Side-chain chemistry of a nanobody against a Fido domain-containing protein

A surface that mixes greasy and charged side chains poses a problem of exchange: covering its nonpolar atoms releases water, but every polar group covered along with them gives up hydration and needs compensation. The site considered here, on a Fido domain-containing protein from Anoxybacillus vitaminiphilus, was such a surface. Its strands and a neighbouring helix set aromatic rings, leucine and methionine among glutamates and arginines.

All structures and outcomes below were predicted by computation, and none was tested experimentally.

Target sequence: MLDHLLRFLHPLRDGNCRPFLLFERMEYISKQLKAKIIIDIDVGYSENEGYTIRKFMLDEDEQFENRYKQAALIICKELFQKLPEKIEFYSLLNGTCRVVTIAEQDYKQALQTMSWKNSFFLKQKFLVV

Starting nanobody: QVQLVESGGGLVQAGGSLRLSCAASGFTGRIISVRWYRQAPGKEREWVAAIVIPLDSTYYADSVKGRFTISRDNAKNTVYLQMNSLKPEDTAVYYCNVRNRPPTGIVLDYWGQGTQVTVSA

In silico complex, binder last:
């Protein structure tokens, strides 16, 4: 576990990879969703003309990954104007990485899904750590 | 105390140029983006351009691509909007917006008072 964490945090020297976020909690009030969204972005890095966000997890959790993706796409679009190219989910127990490539349809899906949830529960708070 | 002051608006003939300024002071924490919006009478406010500070990247609405340029002077804490090839449909009040993440708390939007741009035919 510690060895995997150290390996994932050690920056690569490739000239195109520039970290701009490290272990930052983002809190955002979405007027469109009438909800407060809270996520932790463990690493944000830019490369070429895009960027990637990274989330560390203890173990693989597909339900959390889907929930995280939905919230992250909304926050990232609002804060950074552009969607991330991908989201990287790192399992610290296994030392594995699952890469989710982001398309514009994923953002539309996230908006629809979170709007549907909020229509049944007024003034929602989406805590996705 | 946070302050945003827009300047550089005025009257210009079609085809002309103006340079808007947004001077920012009193911010703590991290500025995430500086954005320009505009609002013509009787219309909704629309986004024009953005500079995203952590990514060092610029973005433009389709209606202004190739004519407008957003830039930053880090030494003066000032963001500029260079507007070239102006058209009568560019006539609006132009607003500067700053998205700021304070050291603790929620990402907040700050708005300037606006500067009038009028483009005559």
């Amino acid at each position: 576990m510690l060895d995997h964490l150290l390996r994932f945090l050690h920056p690569l020297r490739d000239g195109n990879c520039r970290p701009f976020l490290l272990f930052e909690r983002m809190e955002y009030i979405s007027k469109q969703l009438k909800a407060k969204i809270i996520i932790d972005i463990d690493v944000g890095y830019s490369e070429n003309e895009g960027y990637t966000i990274r989330k560390f997890m203890l173990d693989e959790d597909e339900q959390f990954e889907n929930r995280y993706k939905q919230a992250a796409l909304i926050i990232c679009k609002e804060l950074f104007q552009k969607l991330p190219e991908k989201i990287e989910f790192y399992s610290l127990l296994n030392g594995t990485c699952r890469v989710v490539t982001i398309a514009e349809q994923d953002y539309k899906q996230a908006l629809q899904t979170m709007s549907w949830k909020n229509s049944f529960f007024l003034k929602q708070k989406f805590l996705v750590v | 105390q946070v302050q945003l002051v827009e300047s550089g608006g005025g009257l210009v003939q079609a085809g002309g140029s103006l340079r808007l300024s947004c001077a920012a002071s009193g911010f703590t924490g991290r500025i995430i983006s500086v954005r320009w919006y505009r609002q013509a009478p009787g219309k909704e406010r629309e986004w024009v351009a953005a500079i995203v500070i952590p990514l060092d990247s610029t973005y433009y609405a389709d209606s202004v691509k190739g004519r407008f340029t957003i830039s930053r002077d880090n030494a003066k804490n000032t963001v500029y909007l260079q507007m070239n090839s102006l058209k009568p449909e560019d006539t609006a009040v132009y607003y500067c917006n700053v998205r700021n993440r304070p050291p603790t708390g929620i990402v907040l939007d700050y708005w300037g008072q606006g500067t009038q741009v009028t483009v005559s035919a």

Residues were numbered sequentially along each chain, not by an antibody scheme. Each round made one substitution in the reference, the best binder up to that point, and was judged against it.

Round 1. If P54A were made in CDR2, binding would probably be compromised. The proline ring had rested against target F20, whereas alanine only grazed target F20 and F80. A methyl group presumably covered too little aromatic surface, and removing the ring may also have loosened the loop.

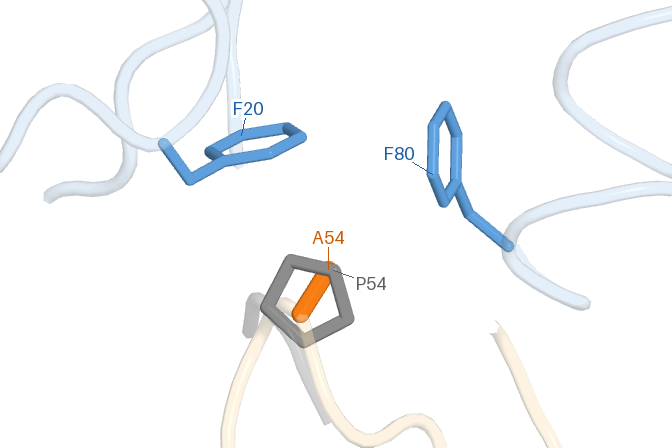
P54A near target F20 and F80, with the old side chain in gray, the new one in orange and target residues in blue. In every panel, a dashed line is a polar contact in that particular model; the text counts only contacts that most of the models share.

Round 2. With L55I in CDR2, predicted binding went down sharply. Leucine had nestled among target F20, Y51 and F80, but the isoleucine variant could not be placed reliably on the target. Since the two side chains are isomers, this aromatic cluster appeared to select for shape as well as hydrophobicity.

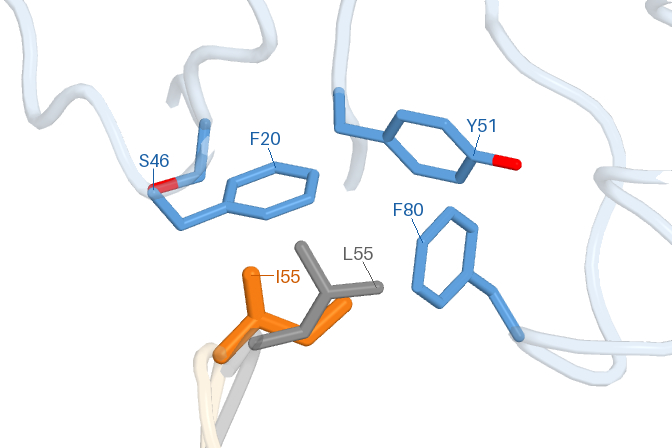
L55I with target F20, S46, Y51 and F80.

Round 3. For R30Y in CDR1, the affinity prediction showed no real departure from the reference. Arginine had hydrogen-bonded to the backbone of target F20 and formed a salt bridge with target E24; tyrosine merely brushed target L21, E24 and M26. Those polar links apparently brought little net benefit, as is common where water competes for them. The reference kept arginine.

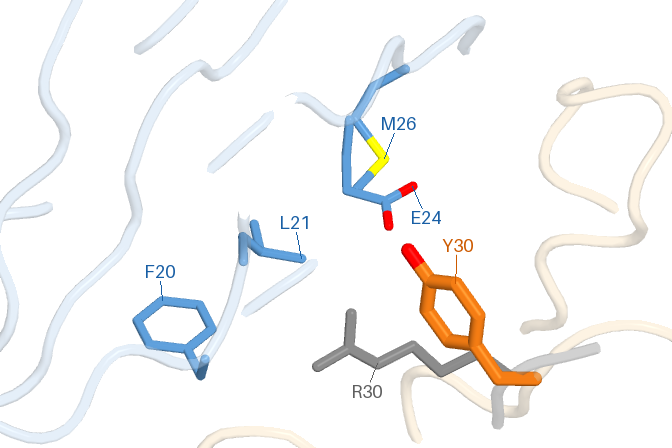
R30Y with target F20, L21, E24 and M26.

Round 4. Given R101L in CDR3, the nanobody was predicted to bind better. Arginine had lain against target M26 while forming a salt bridge with target E24 and a hydrogen bond to the backbone of target R25. Leucine kept only the methionine contact. Nearby, binder G105 gained a backbone hydrogen bond with target E27, and binder I106 lost touch with target I29 and K36. An aliphatic side chain may have covered the methionine at a lower desolvation cost while letting the loop pair more closely with the target strand. R101L was carried forward.

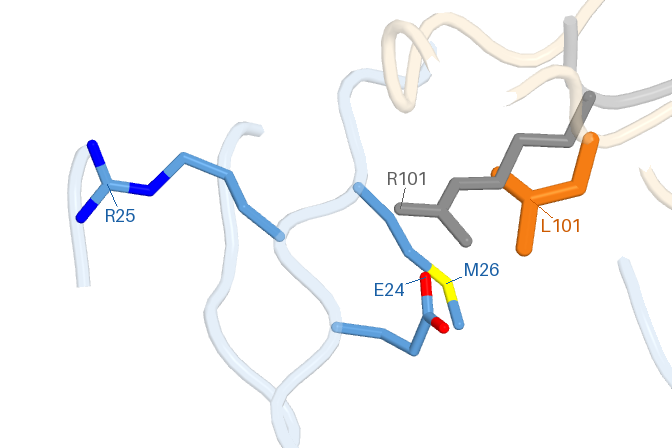
R101L with target E24, R25 and M26.

Round 5. In silico, R35N in CDR1 left affinity about the same. Arginine had hydrogen-bonded to target Q81 and the backbone of target E78, while the shorter asparagine scarcely reached Q81. Either those bonds were worth little, or a new contact between binder V52 and target Q81 offset their loss. The substitution was not kept.

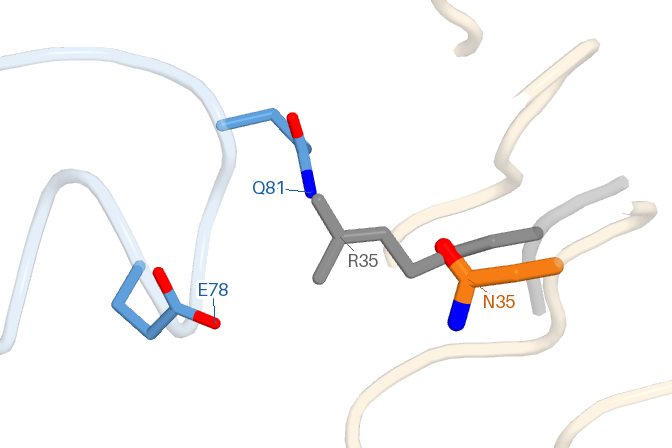
R35N with target E78 and Q81.

Round 6. If S33Q were made in CDR1, binding would probably be unaffected. Serine had hardly met target L79. Glutamine lay against target L79 and Q81 and hydrogen-bonded to Q81 and to the target backbone at E78 and L79. However, binder R35 lost its hydrogen bonds to that region, and binder Y59 lost contact with target K82. The new contacts seemed to replace old ones without adding value, and the reference stood.

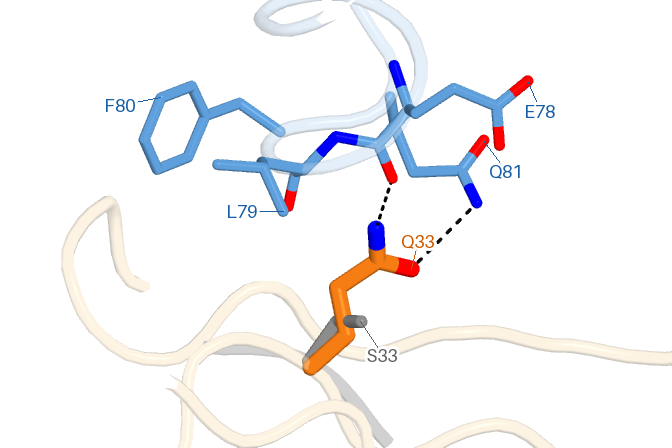
S33Q with target E78, L79, F80 and Q81.

Round 7. With V52A in CDR2, modelled binding went down. Alanine still met target F80, as valine had, but probably covered less of the ring. Binder R35 also lost its hydrogen bonds, although rounds 5 and 6 had tolerated that loss, making reduced nonpolar bulk the likelier cause.

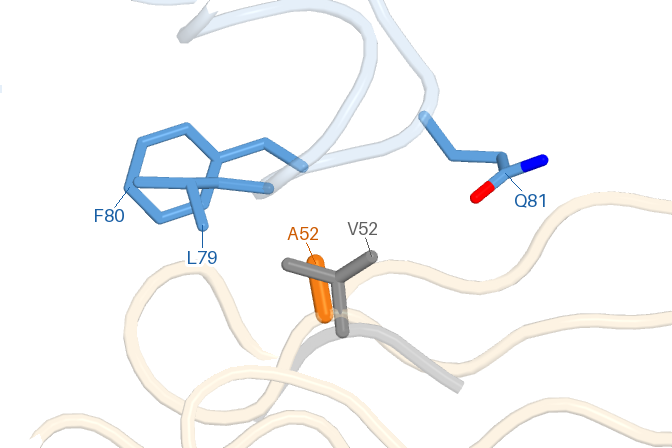
V52A with target L79, F80 and Q81.

Round 8. For R30P in CDR1, the affinity prediction was a decline from the reference. The hydrogen bond to the backbone of target F20 disappeared, and proline found no lasting contact. Tyrosine had given up the same bond without penalty, so proline may have distorted the loop or withdrawn too much from the surface.

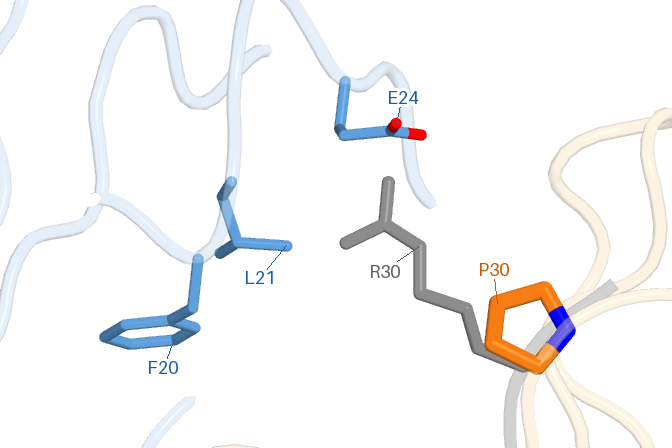
R30P with target F20, L21 and E24.

Round 9. Given L55Y in CDR2, the nanobody was expected to bind far worse. Leucine had fitted against target F20, Y51 and F80, but with tyrosine no dependable binding arrangement emerged. Taken with L55I, this suggested a snug site that accepted neither altered branching nor a large ring.

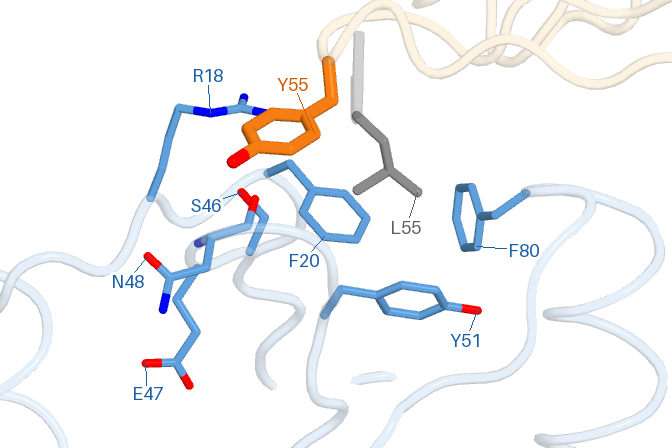
L55Y, laid onto the earlier design's pose, with target residues including F20, Y51 and F80.

Round 10. In silico, T104S in CDR3 did not appreciably alter affinity. Neither threonine nor serine made a persistent contact with the target, so the missing methyl group probably had no role at the interface. Threonine stayed.

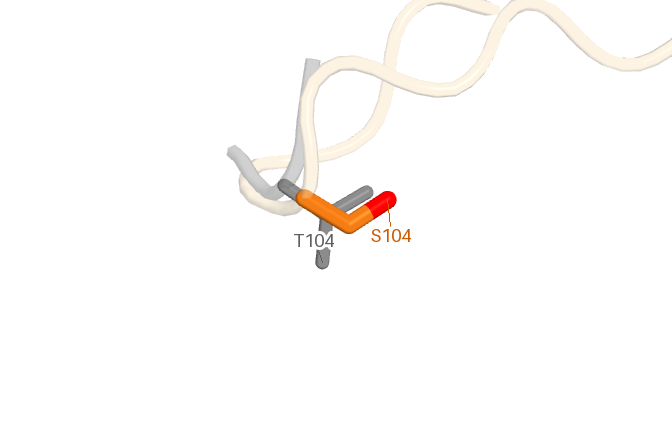
T104S, with no target residue close enough to be drawn.

Round 11. If V107M were made in CDR3, binding would probably be severely compromised. Methionine retained valine's backbone hydrogen bond with target E27 and its contacts with target Y28 and L79. Elsewhere, binder P54 lost a backbone hydrogen bond to target R18, and binder R99 gained packing against target E78. These changes did not readily explain so large a drop. One possibility was that valine, being beta-branched, held the extended backbone better than flexible methionine did.

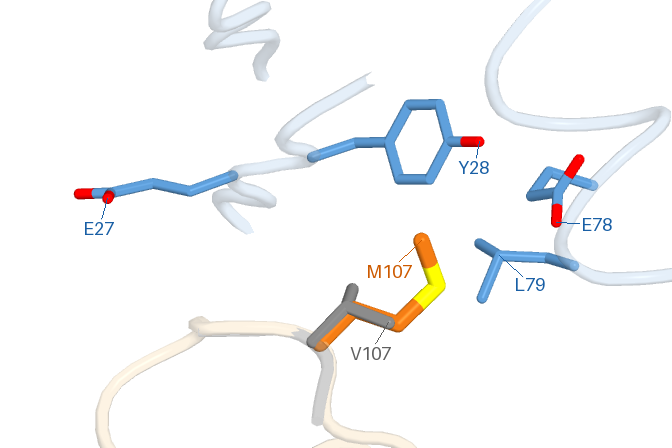
V107M with target E27, Y28, E78 and L79.

Round 12. With R99K in CDR3, predicted binding fell steeply. Arginine had engaged target E78 through a salt bridge and a hydrogen bond to its backbone, while leaning on target L79. The lysine variant yielded no trustworthy complex to inspect. Preserving charge was evidently insufficient; perhaps lysine's more concentrated charge was harder to accommodate beside the target leucine.

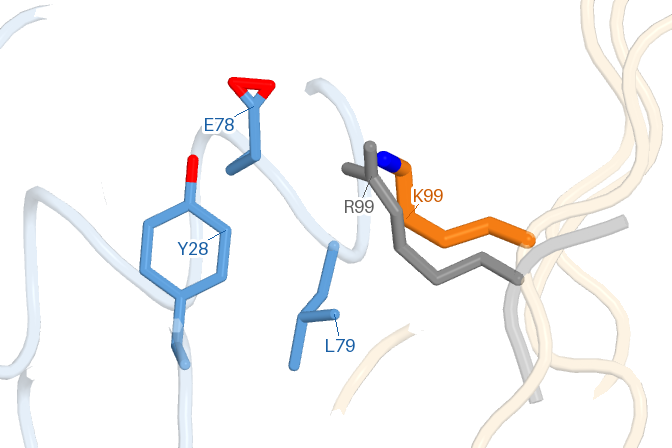
R99K with target Y28, E78 and L79.

Round 13. For R35Q in CDR1, computed affinity was level with the reference. Like asparagine, glutamine gave up the hydrogen bonds to target E78 and Q81 and only skimmed the latter, while binder V52 gained contact with it. Arginine again seemed dispensable here, though it remained in the reference.

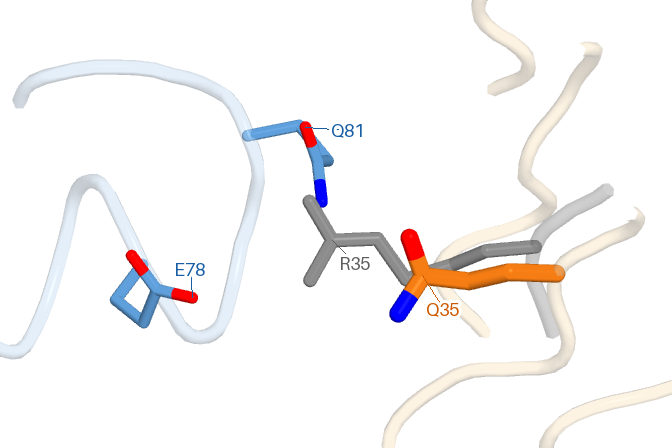
R35Q with target E78 and Q81.

Round 14. Given L101Y in CDR3, the nanobody was predicted to bind worse. Tyrosine kept leucine's contact with target M26, restored the hydrogen bond to the backbone of target R25 and returned binder I106 to target I29. However, the backbone bond between binder G105 and target E27 was lost. This resembled the original arginine arrangement and suggested that backbone pairing mattered more than a side-chain hydrogen bond.

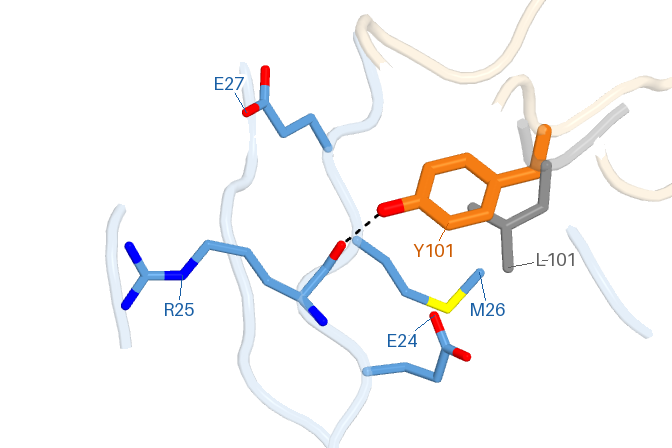
L101Y with target E24, R25, M26 and E27.

Round 15. In silico, R99L in CDR3 raised affinity. Leucine surrendered arginine's salt bridge and hydrogen bond with target E78 but stayed against target L79; binder R35 also lost its hydrogen bond to target Q81. Read alongside R99K, this implied that the nonpolar contact was the useful part, and that a charge here cost more in desolvation than it repaid. R99L was carried forward.

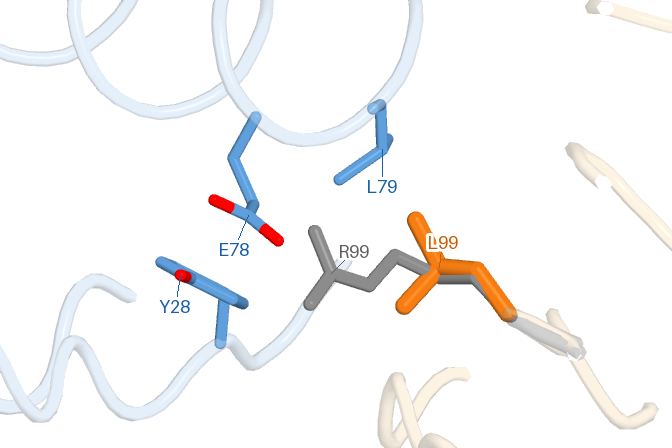
R99L with target Y28, E78 and L79.

Round 16. If V107I were made in CDR3, binding would probably be much the same. Isoleucine preserved the backbone bond with target E27 and the contact with target Y28, and also reached target M26 and L79 without evident gain. Its tolerance, in contrast to methionine, supported a preference for beta-branching. Valine stayed.

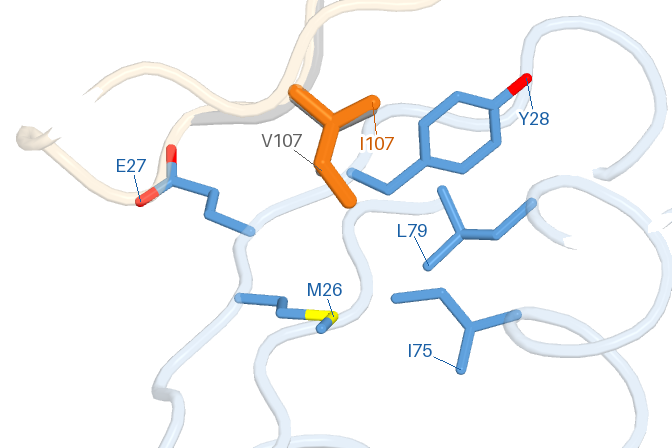
V107I with target M26, E27, Y28, I75 and L79.

The best design overall combined R101L and R99L. It was predicted to bind far better than the starting nanobody, with moderate confidence in the modelled interface.

Final nanobody: QVQLVESGGGLVQAGGSLRLSCAASGFTGRIISVRWYRQAPGKEREWVAAIVIPLDSTYYADSVKGRFTISRDNAKNTVYLQMNSLKPEDTAVYYCNVLNLPPTGIVLDYWGQGTQVTVSA

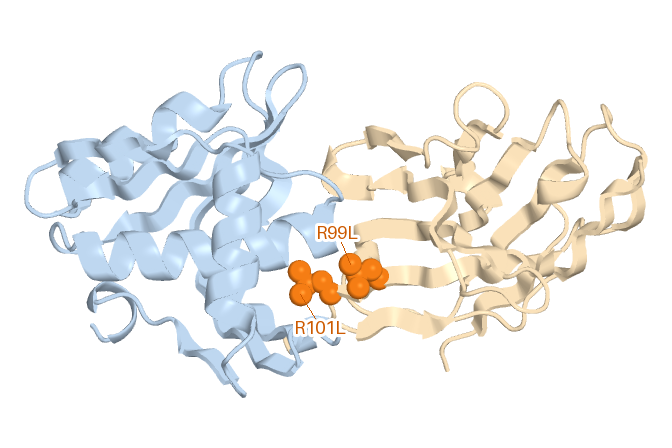
The whole final complex, with the target in pale blue, the binder in pale orange and the side chains changed by R99L and R101L as orange spheres.

The predictions favored closely fitted nonpolar side chains together with backbone pairing. In CDR2, binder V52, P54 and L55 covered the target's aromatic cluster of F20, Y51 and F80. In CDR3, leucines at binder positions 99 and 101 suited target L79 and M26, respectively, while binder G105 and a beta-branched residue at 107 paired with the backbone of target E27. Polar contacts from binder positions 30, 33 and 35 could be traded with little predicted effect. The changes to avoid in the binder were alanine at 52 or 54, isoleucine or tyrosine at 55, proline at 30, methionine at 107, a positive charge at 99 (especially lysine), and arginine or tyrosine at 101.